Tuning a minibinder against peptide deformylase 2

The starting design is a minibinder of 63 residues, with three helices and a short tail. Its target is peptide deformylase 2 from Corynebacterium efficiens.

Target sequence: MTVRPIVIHGDPVLHNPTREVTEPISELQELIADMYETMEVANGVGLAANQIGVSKRIFVFNCPDDEGTMHRGCFINPVLETSEIPETMPADDGSDEEGCLSVPGEGFPTGRADWAKVTGLNEDGEEWSMEGTGFLARCFQHEVGHLDGVVYTDTLIGRWKRLAKKTIKANGWTEPGLTWTPGVDEDPFGHDV

Starting binder: SQQEIFEILLEEFLAQAYAARKDPKRLRAVSEYYYNLAMKYLSDPKLRARMEGAIYIEENRNS

Predicted complex (target, then binder):
């Protein structure tokens, strides 16, 4: 298994829907292993395949629930179900801050549904589902968003949308071809300090 | 009570983690400080797990 470069905002692979998986899942084992490794070395709680340049409907996660229990798994061809996003979101107290490995070093308050359920196939080809609230639900919405070609900065409202657009432009994240590699490049979120 | 201690530690941790969110060294220090307080003052393993989960979230909001 190998750490793969993280694709930064601006690459079409992040801004277009991913392709459904139709090939045998046995052919995906190296990809999925690389996704888990890449997520781990990047200190991420989730990773979508298009964040490493692969247009396939696959995401992996390693994320705590509201009780502090870590959940780790893979969804192939996920279908997402959510509650309504509260009109009061995002909160101003930092609880709704969200970051993304493809928007390195940044974070913005982001409105998400408090409940989400994902159904799809695991890496063994078996159908499964997981539902969650809070941060786990946020993770599922974030990752399925990636697979739909939506980066979380696209979902921002008000001053956060304007600030994110300025930040994206200032960093040159409007062109394809920018990447960073976990464990090779300096961690843009400072996890290595 | 254990629940009251947890609520105080969590509230204080979240406020300080938010203030430190753009400073990785400061965030690490806040996380270590509240982890140590949680292990010292919380004896309920469920409350410890919730505190550890909250610390993990604040250090790893990048997904």
């Amino acid at each position: 298994m190998t750490v793969r470069p993280i694709v930064i905002h601006g690459d079409p692979v992040l801004h277009n829907p991913t392709r459904e998986v139709t090939e045998p899942i046995s052919e995906l084992q190296e990809l999925i292993a690389d996704m888990y490794e890449t997520m781990e070395v990047a200190n991420g709680v989730g990773l979508a395949a298009n964040q490493i340049g692969v247009s396939k409907r696959i995401f992996v996660f390693n994320c705590p629930d509201d009780e502090g229990t870590m959940h780790r798994g893979c969804f192939i061809n996920p279908v997402l179900e959510t509650s309504e996003i509260p009109e009061t979101m995002p909160a101003d107290d930092g609880s709704d801050e969200e970051g993304c490995l493809s928007v390195p070093g940044e974070g913005f308050p982001t409105g998400r549904a408090d409940w989400a359920k994902v159904t799809g196939l695991n890496e063994d080809g078996e159908e499964w589902s997981m539902e969650g609230t809070g941060f786990l639900a946020r993770c599922f919405q974030h990752e399925v968003g990636h697979l739909d070609g939506v980066v979380y900065t696209d979902t921002l409202i008000g001053r956060w949308k304007r600030l994110a657009k300025k930040t994206i432009k200032a960093n040159g994240w409007t062109e394809p071809g920018l990447t960073w590699t976990p464990g090779v490049d300096e961690d843009p979120f400072g996890h290595d300090v | 009570s254990q629940q009251e201690i947890f609520e105080i530690l969590l509230e204080e941790f979240l406020a300080q983690a938010y203030a430190a969110r753009k400073d990785p060294k400061r965030l690490r220090a806040v996380s270590e400080y509240y982890y140590n307080l949680a292990m010292k003052y919380l004896s309920d393993p469920k409350l410890r797990a919730r505190m550890e989960g909250a610390i993990y979230i604040e250090e790893n909001r990048n997904s």

The binder's first helix sets Tyr18 and Arg21 against an acidic target loop, while its second meets the target's C-terminal stretch. On the third, Tyr56 and Ile57 cover a nonpolar patch made by target Pro64, Met70 and Phe135. The tail runs alongside target Gly99 and ends near target His142. All structures and binding changes here are computed predictions, not measurements.

Problem: What happens with leucine in place of Ile57 and methionine in place of Arg61?

Solution: The pair is predicted to be very damaging. Originally, Ile57 rests on target Pro64 and Phe135, and Arg61 in the tail hydrogen-bonds to the backbone of target Ser95 and Glu97. Methionine cannot replace those side-chain bonds, but the design has no reliable placement, and either substitution could be responsible.

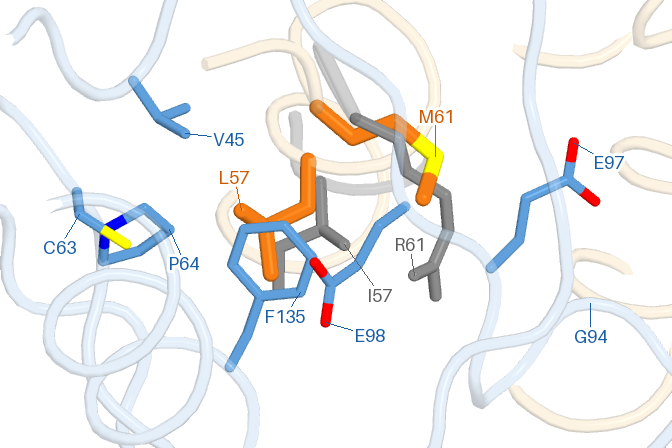
Methionine in place of Arg61 and leucine in place of Ile57 near target Pro64, Glu97 and Phe135, with old side chains gray, new ones orange and target residues blue. Throughout, dashed lines are the polar contacts of just the one model drawn; the description keeps to bonds found in a majority of the models.

Problem: How does the starting design respond to methionine in place of Lys25 and asparagine in place of Arg61?

Solution: The modelled interaction gets much weaker, leaving the new contacts uncertain. Lys25, on the second helix, normally leans on target Val193. Asparagine may be too short to reach arginine's backbone partners, though its effect is not isolated.

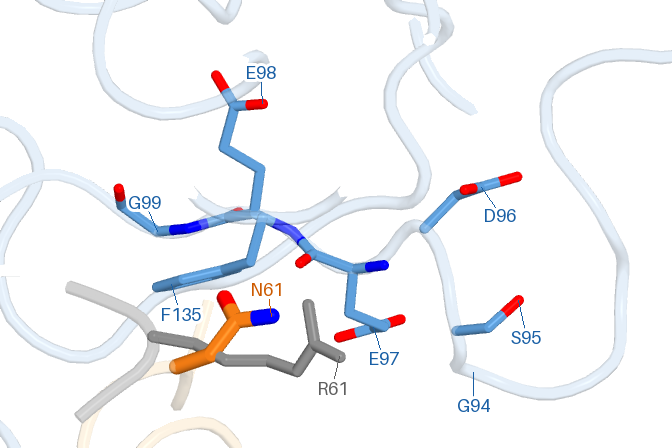
Asparagine in place of Arg61, overlaid on the earlier pose beside target Ser95, Glu97 and Gly99.

Problem: What about leucine in place of Tyr56 alone?

Solution: This is predicted to weaken binding greatly, and no dependable complex emerges. Tyrosine lies against target Pro64 and Met70. Since leucine is also hydrophobic, the patch probably needs something more specific, such as a flat ring.

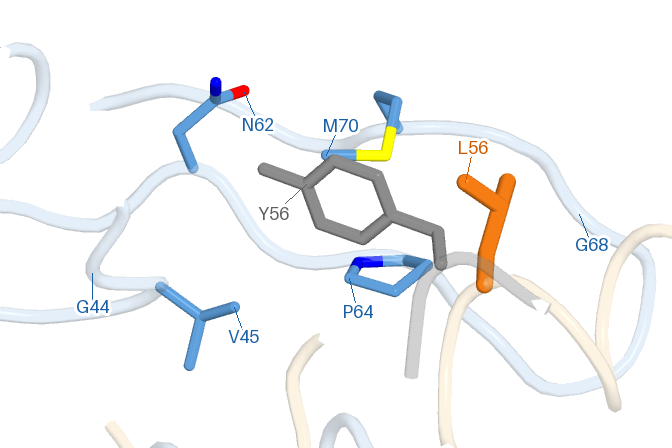
Leucine in place of Tyr56, near target Pro64 and Met70.

Problem: What follows from glutamate in place of Lys22 and asparagine in place of Lys46?

Solution: The design is computed to be highly unfavorable and cannot be positioned with confidence. Lys22, in a loop, only grazes target Gly107, as Lys46 on the third helix does target Glu67. Such light contacts do not explain the loss, although a more negative binder might suit this acidic surface poorly.

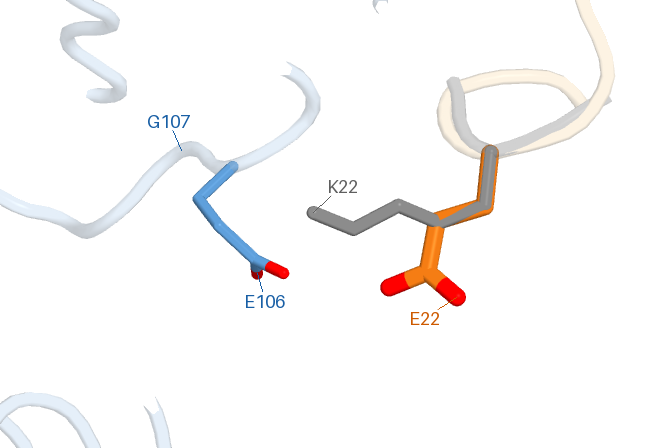
Glutamate in place of Lys22, overlaid on the earlier pose beside target Glu106 and Gly107.

Problem: How does asparagine in place of both Arg28 and Glu59 fare?

Solution: The modelled interaction gets stronger, and this design becomes the incumbent, the best so far and the base for further substitutions. On the second helix, Arg28's hydrogen bonds to the backbone of target His191 and Val193 give way to a faint contact with Val193. Position 59, on the third helix, keeps its backbone bond to target His191. Elsewhere, Tyr18 gains a hydrogen bond to target Asp92, Arg61 trades its bond to target Ser95 for contact with Phe135, and Arg21 loses its salt bridge to target Glu97. The binder may be settling differently, but neither substitution can take sole credit.

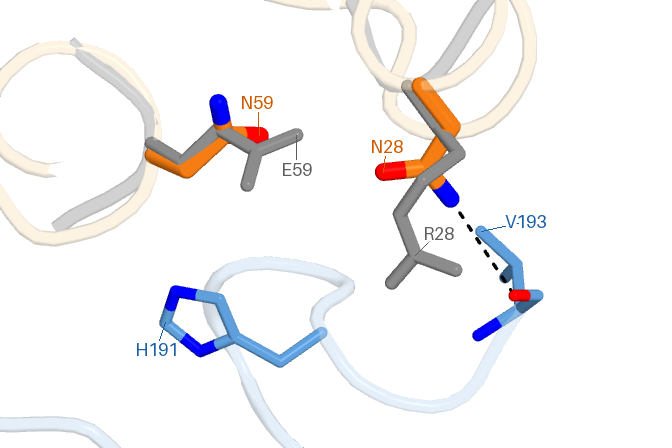
Asparagine in place of Arg28 and Glu59, near target His191 and Val193.

Problem: What do phenylalanine in place of Tyr18 and tryptophan in place of Tyr56 do?

Solution: Together they are predicted to be severely damaging, with no trustworthy bound arrangement. Phenylalanine lacks the hydroxyl that Tyr18 can offer target Asp92, and tryptophan may be too bulky for Tyr56's seat on target Pro64 and Met70. Keeping both positions aromatic is evidently not enough.

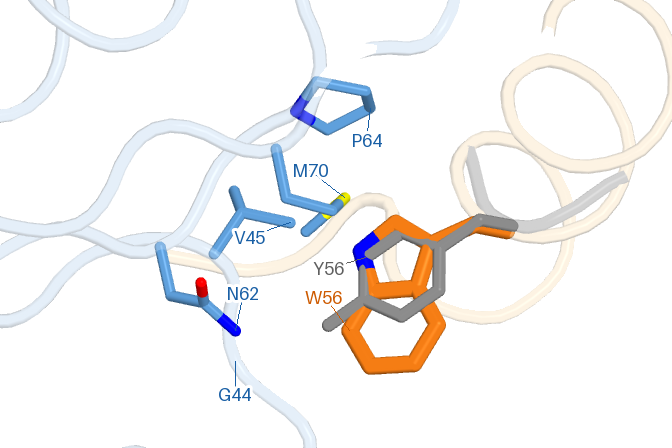
Tryptophan in place of Tyr56, near target Val45, Pro64 and Met70.

Problem: What if the third helix carries asparagine in place of Lys46 and tyrosine in place of Arg50?

Solution: Predicted binding falls sharply, and the binder's position becomes unclear. In the incumbent, Arg50 lies against target Glu67 and Lys46 brushes it. Removing positive charge beside that acidic residue is a plausible cost, even without a salt bridge to break.

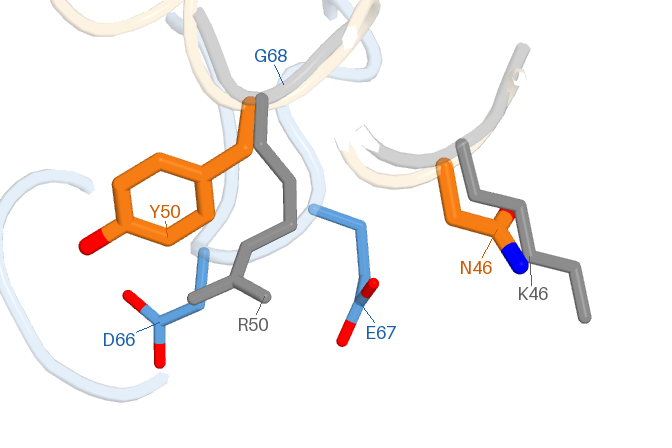
Tyrosine in place of Arg50 and asparagine in place of Lys46, near target Asp66, Glu67 and Gly68.

Problem: What comes of serine in place of both Tyr18 and Asn59?

Solution: This combination is computed to be strongly unfavorable. Ser18 bonds to the backbone of target Asp93, but gives up tyrosine's bond to Asp92 and its packing over Asp93 and Gly94. Ser59 retains the backbone bond to target His191. The tail loses bonds to target Gly94 and Leu101, and gains elsewhere, including Arg21's restored salt bridge, do not compensate. The missing ring is a likely contributor, though it is not tested alone.

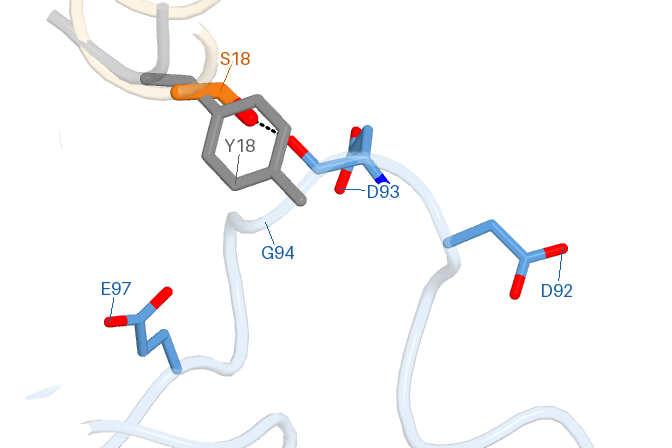
Serine in place of Tyr18, near target Asp92, Asp93 and Gly94.

Problem: How does the incumbent take threonine in place of both Ile57 and Asn60?

Solution: The modelled interaction gets far weaker, and no clear binding mode remains. Asn60 in the tail only skims the target, whereas Ile57 sits against target Pro64 and Phe135. A smaller, more polar residue may cover that patch poorly, although Thr60 could also matter.

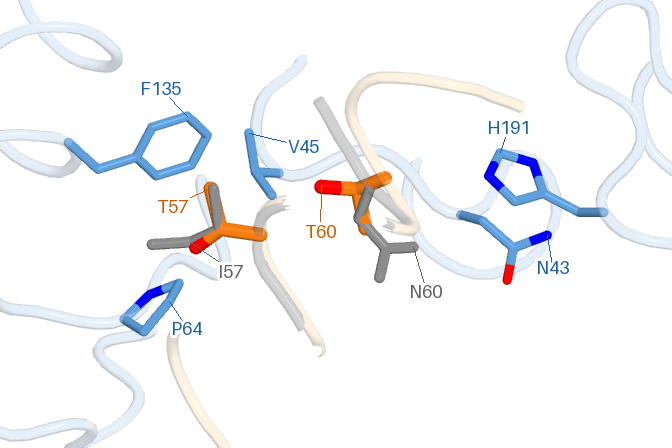
Threonine in place of Ile57 and Asn60, overlaid on the earlier pose near target Asn43, Pro64 and Phe135.

Problem: What about tyrosine in place of Lys25 with methionine in place of Tyr56?

Solution: These are predicted to weaken binding markedly, leaving the geometry unresolved. Lys25 has only a slight contact with target Val193 in the incumbent. Methionine joins leucine and tryptophan in suggesting that target Pro64 and Met70 prefer tyrosine's shape, though only leucine is tried alone.

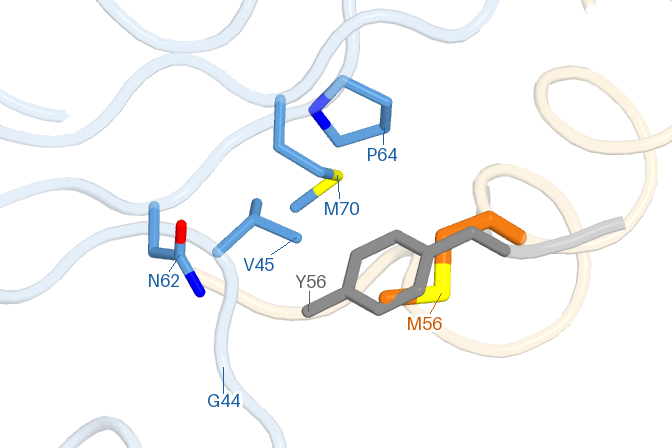
Methionine in place of Tyr56, near target Pro64 and Met70.

Problem: What is the effect of threonine in place of Arg21?

Solution: It is predicted to be very damaging, and the binder finds no convincing placement. Arg21 now just brushes target Glu97, so its contacts do not account for this. Longer-range attraction may matter, or threonine's branched side chain may unsettle the first helix.

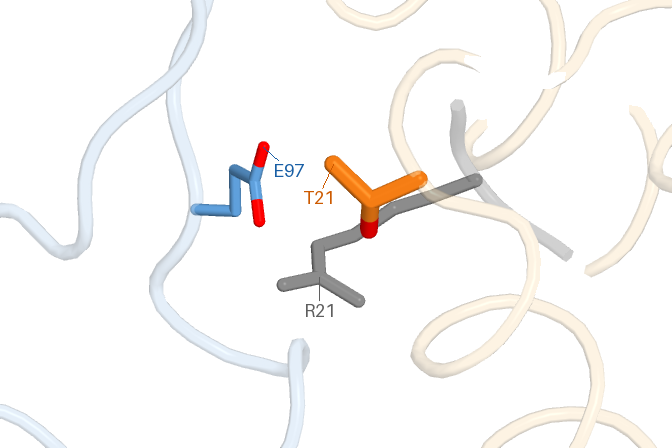
Threonine in place of Arg21, beside target Glu97.

Problem: What does leucine in place of Arg61 do by itself?

Solution: The substitution is computed to be highly unfavorable. Arginine bonds to the backbone of target Gly94 and Glu97, presses against Glu97 and Phe135, and pairs its own backbone with Gly99. Leucine keeps only glancing contacts. That network appears to outweigh any repulsion between Arg61 and nearby target Arg138.

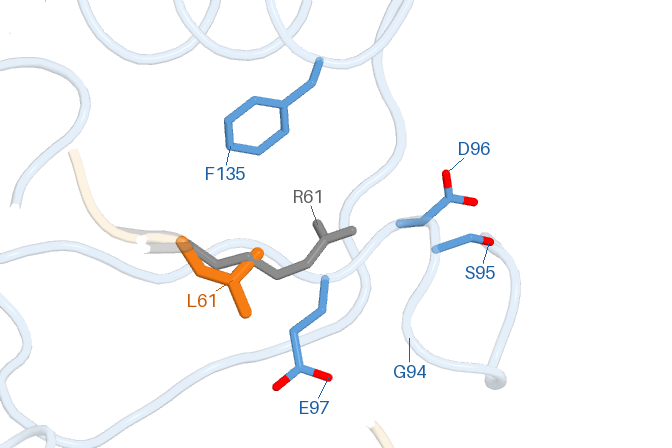
Leucine in place of Arg61, near target Gly94, Glu97 and Phe135.

Problem: And phenylalanine in place of Lys46 with glycine in place of Arg61?

Solution: The modelled interaction gets weaker. Phe46, like the lysine, hardly meets target Glu67. Gly61 loses arginine's hydrogen bonds, and Ser63 loses bonds to target Leu101 and His142, while Asn60 gains a backbone bond to target Val45. The drop is smaller than with leucine, perhaps because glycine lets the tail adjust, though Phe46 may contribute.

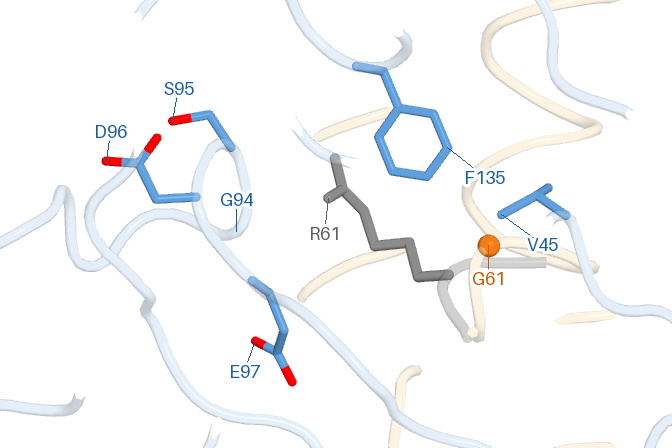
Glycine in place of Arg61, near target Val45, Glu97 and Phe135.

Problem: What happens with alanine in place of Pro24?

Solution: This is predicted to weaken binding. Either residue contacts target Gly190 from the second helix, but with alanine, Tyr18 loses its bond to target Asp92 while Arg61 regains one to target Ser95. Proline's rigidity may help position the neighboring first helix.

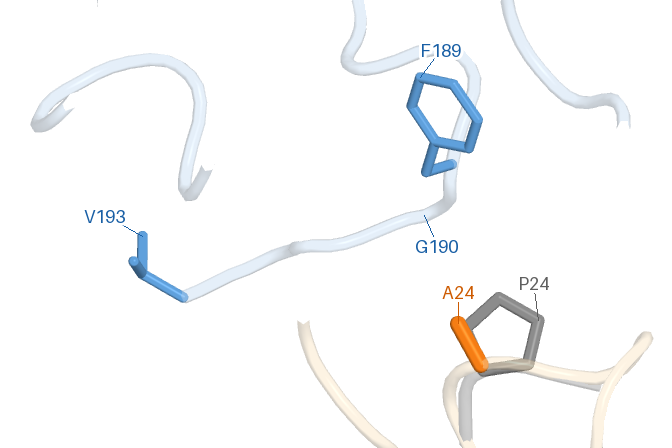
Alanine in place of Pro24, near target Phe189, Gly190 and Val193.

Problem: How do lysine in place of Ala49 and histidine in place of Asn60 fare?

Solution: They are predicted to be advantageous, and both join the incumbent. Ala49, on the third helix, scarcely reaches target Glu67 and Gly68, whereas lysine lies along Gly68 and Thr69 and hydrogen-bonds to Thr69. His60 turns a light touch on target Asn43 into real packing. Both larger side chains seem to close gaps, but their shares of the gain are unknown.

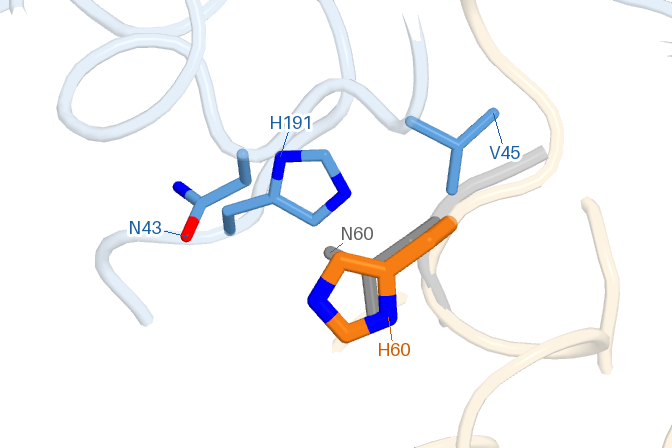
Histidine in place of Asn60, near target Asn43, Val45 and His191.

Problem: What does phenylalanine in place of Ser63 do?

Solution: It is predicted to strengthen binding and is kept. In the incumbent, serine at the tail's tip contacts target Gly46 and His142 and hydrogen-bonds to Glu143. Phenylalanine gives up the Gly46 and Glu143 contacts but nestles among target Val45, Glu98, Phe135, Arg138, Cys139 and His142. Its backbone keeps bonds to target Gln51 and Gly99 and adds one to Leu101. The ring appears to fill a pocket that serine leaves largely empty.

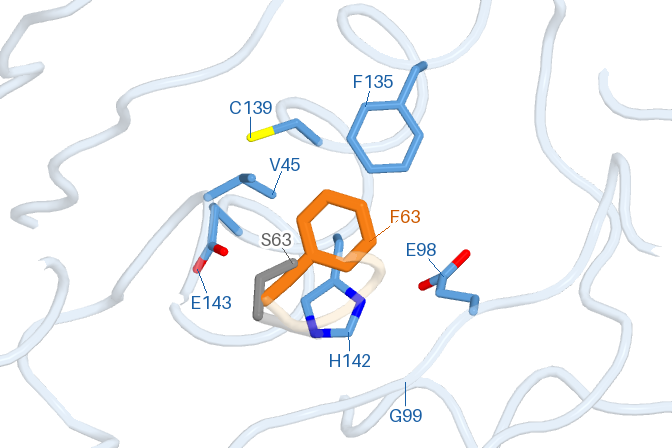
Phenylalanine in place of Ser63, near target Val45, Phe135, Cys139 and His142.

This last design is the best overall, with a confidently modelled interface and much stronger predicted binding than the start. It carries forward Asn28, Lys49, Asn59, His60 and Phe63.

Final binder: SQQEIFEILLEEFLAQAYAARKDPKRLNAVSEYYYNLAMKYLSDPKLRKRMEGAIYIENHRNF

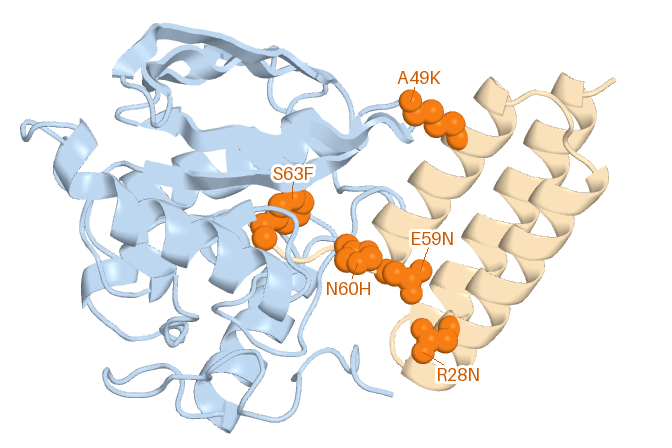
The final complex, with the target pale blue, the binder pale orange and side chains that differ from the start as orange spheres.

For this target, the predictions favor a binder tail that pairs its backbone with target Val45, Gly99 and Leu101, anchored by arginine at position 61 and an aromatic ring at 63. They favor tyrosine at 56 for the nonpolar patch, along with Arg21 and Pro24. Evidence from paired substitutions also supports Ile57 on that patch, Tyr18 on the acidic loop, positive residues near target Glu67, asparagines at 28 and 59, and the longer reach of Lys49 and His60.

They disfavor trading Arg61's hydrogen bonds for a nonpolar side chain, reshaping Tyr56, and stripping positive charge from beside the target's acidic loops. Even a binder residue with little visible contact, such as Arg21, can be costly to replace in these predictions.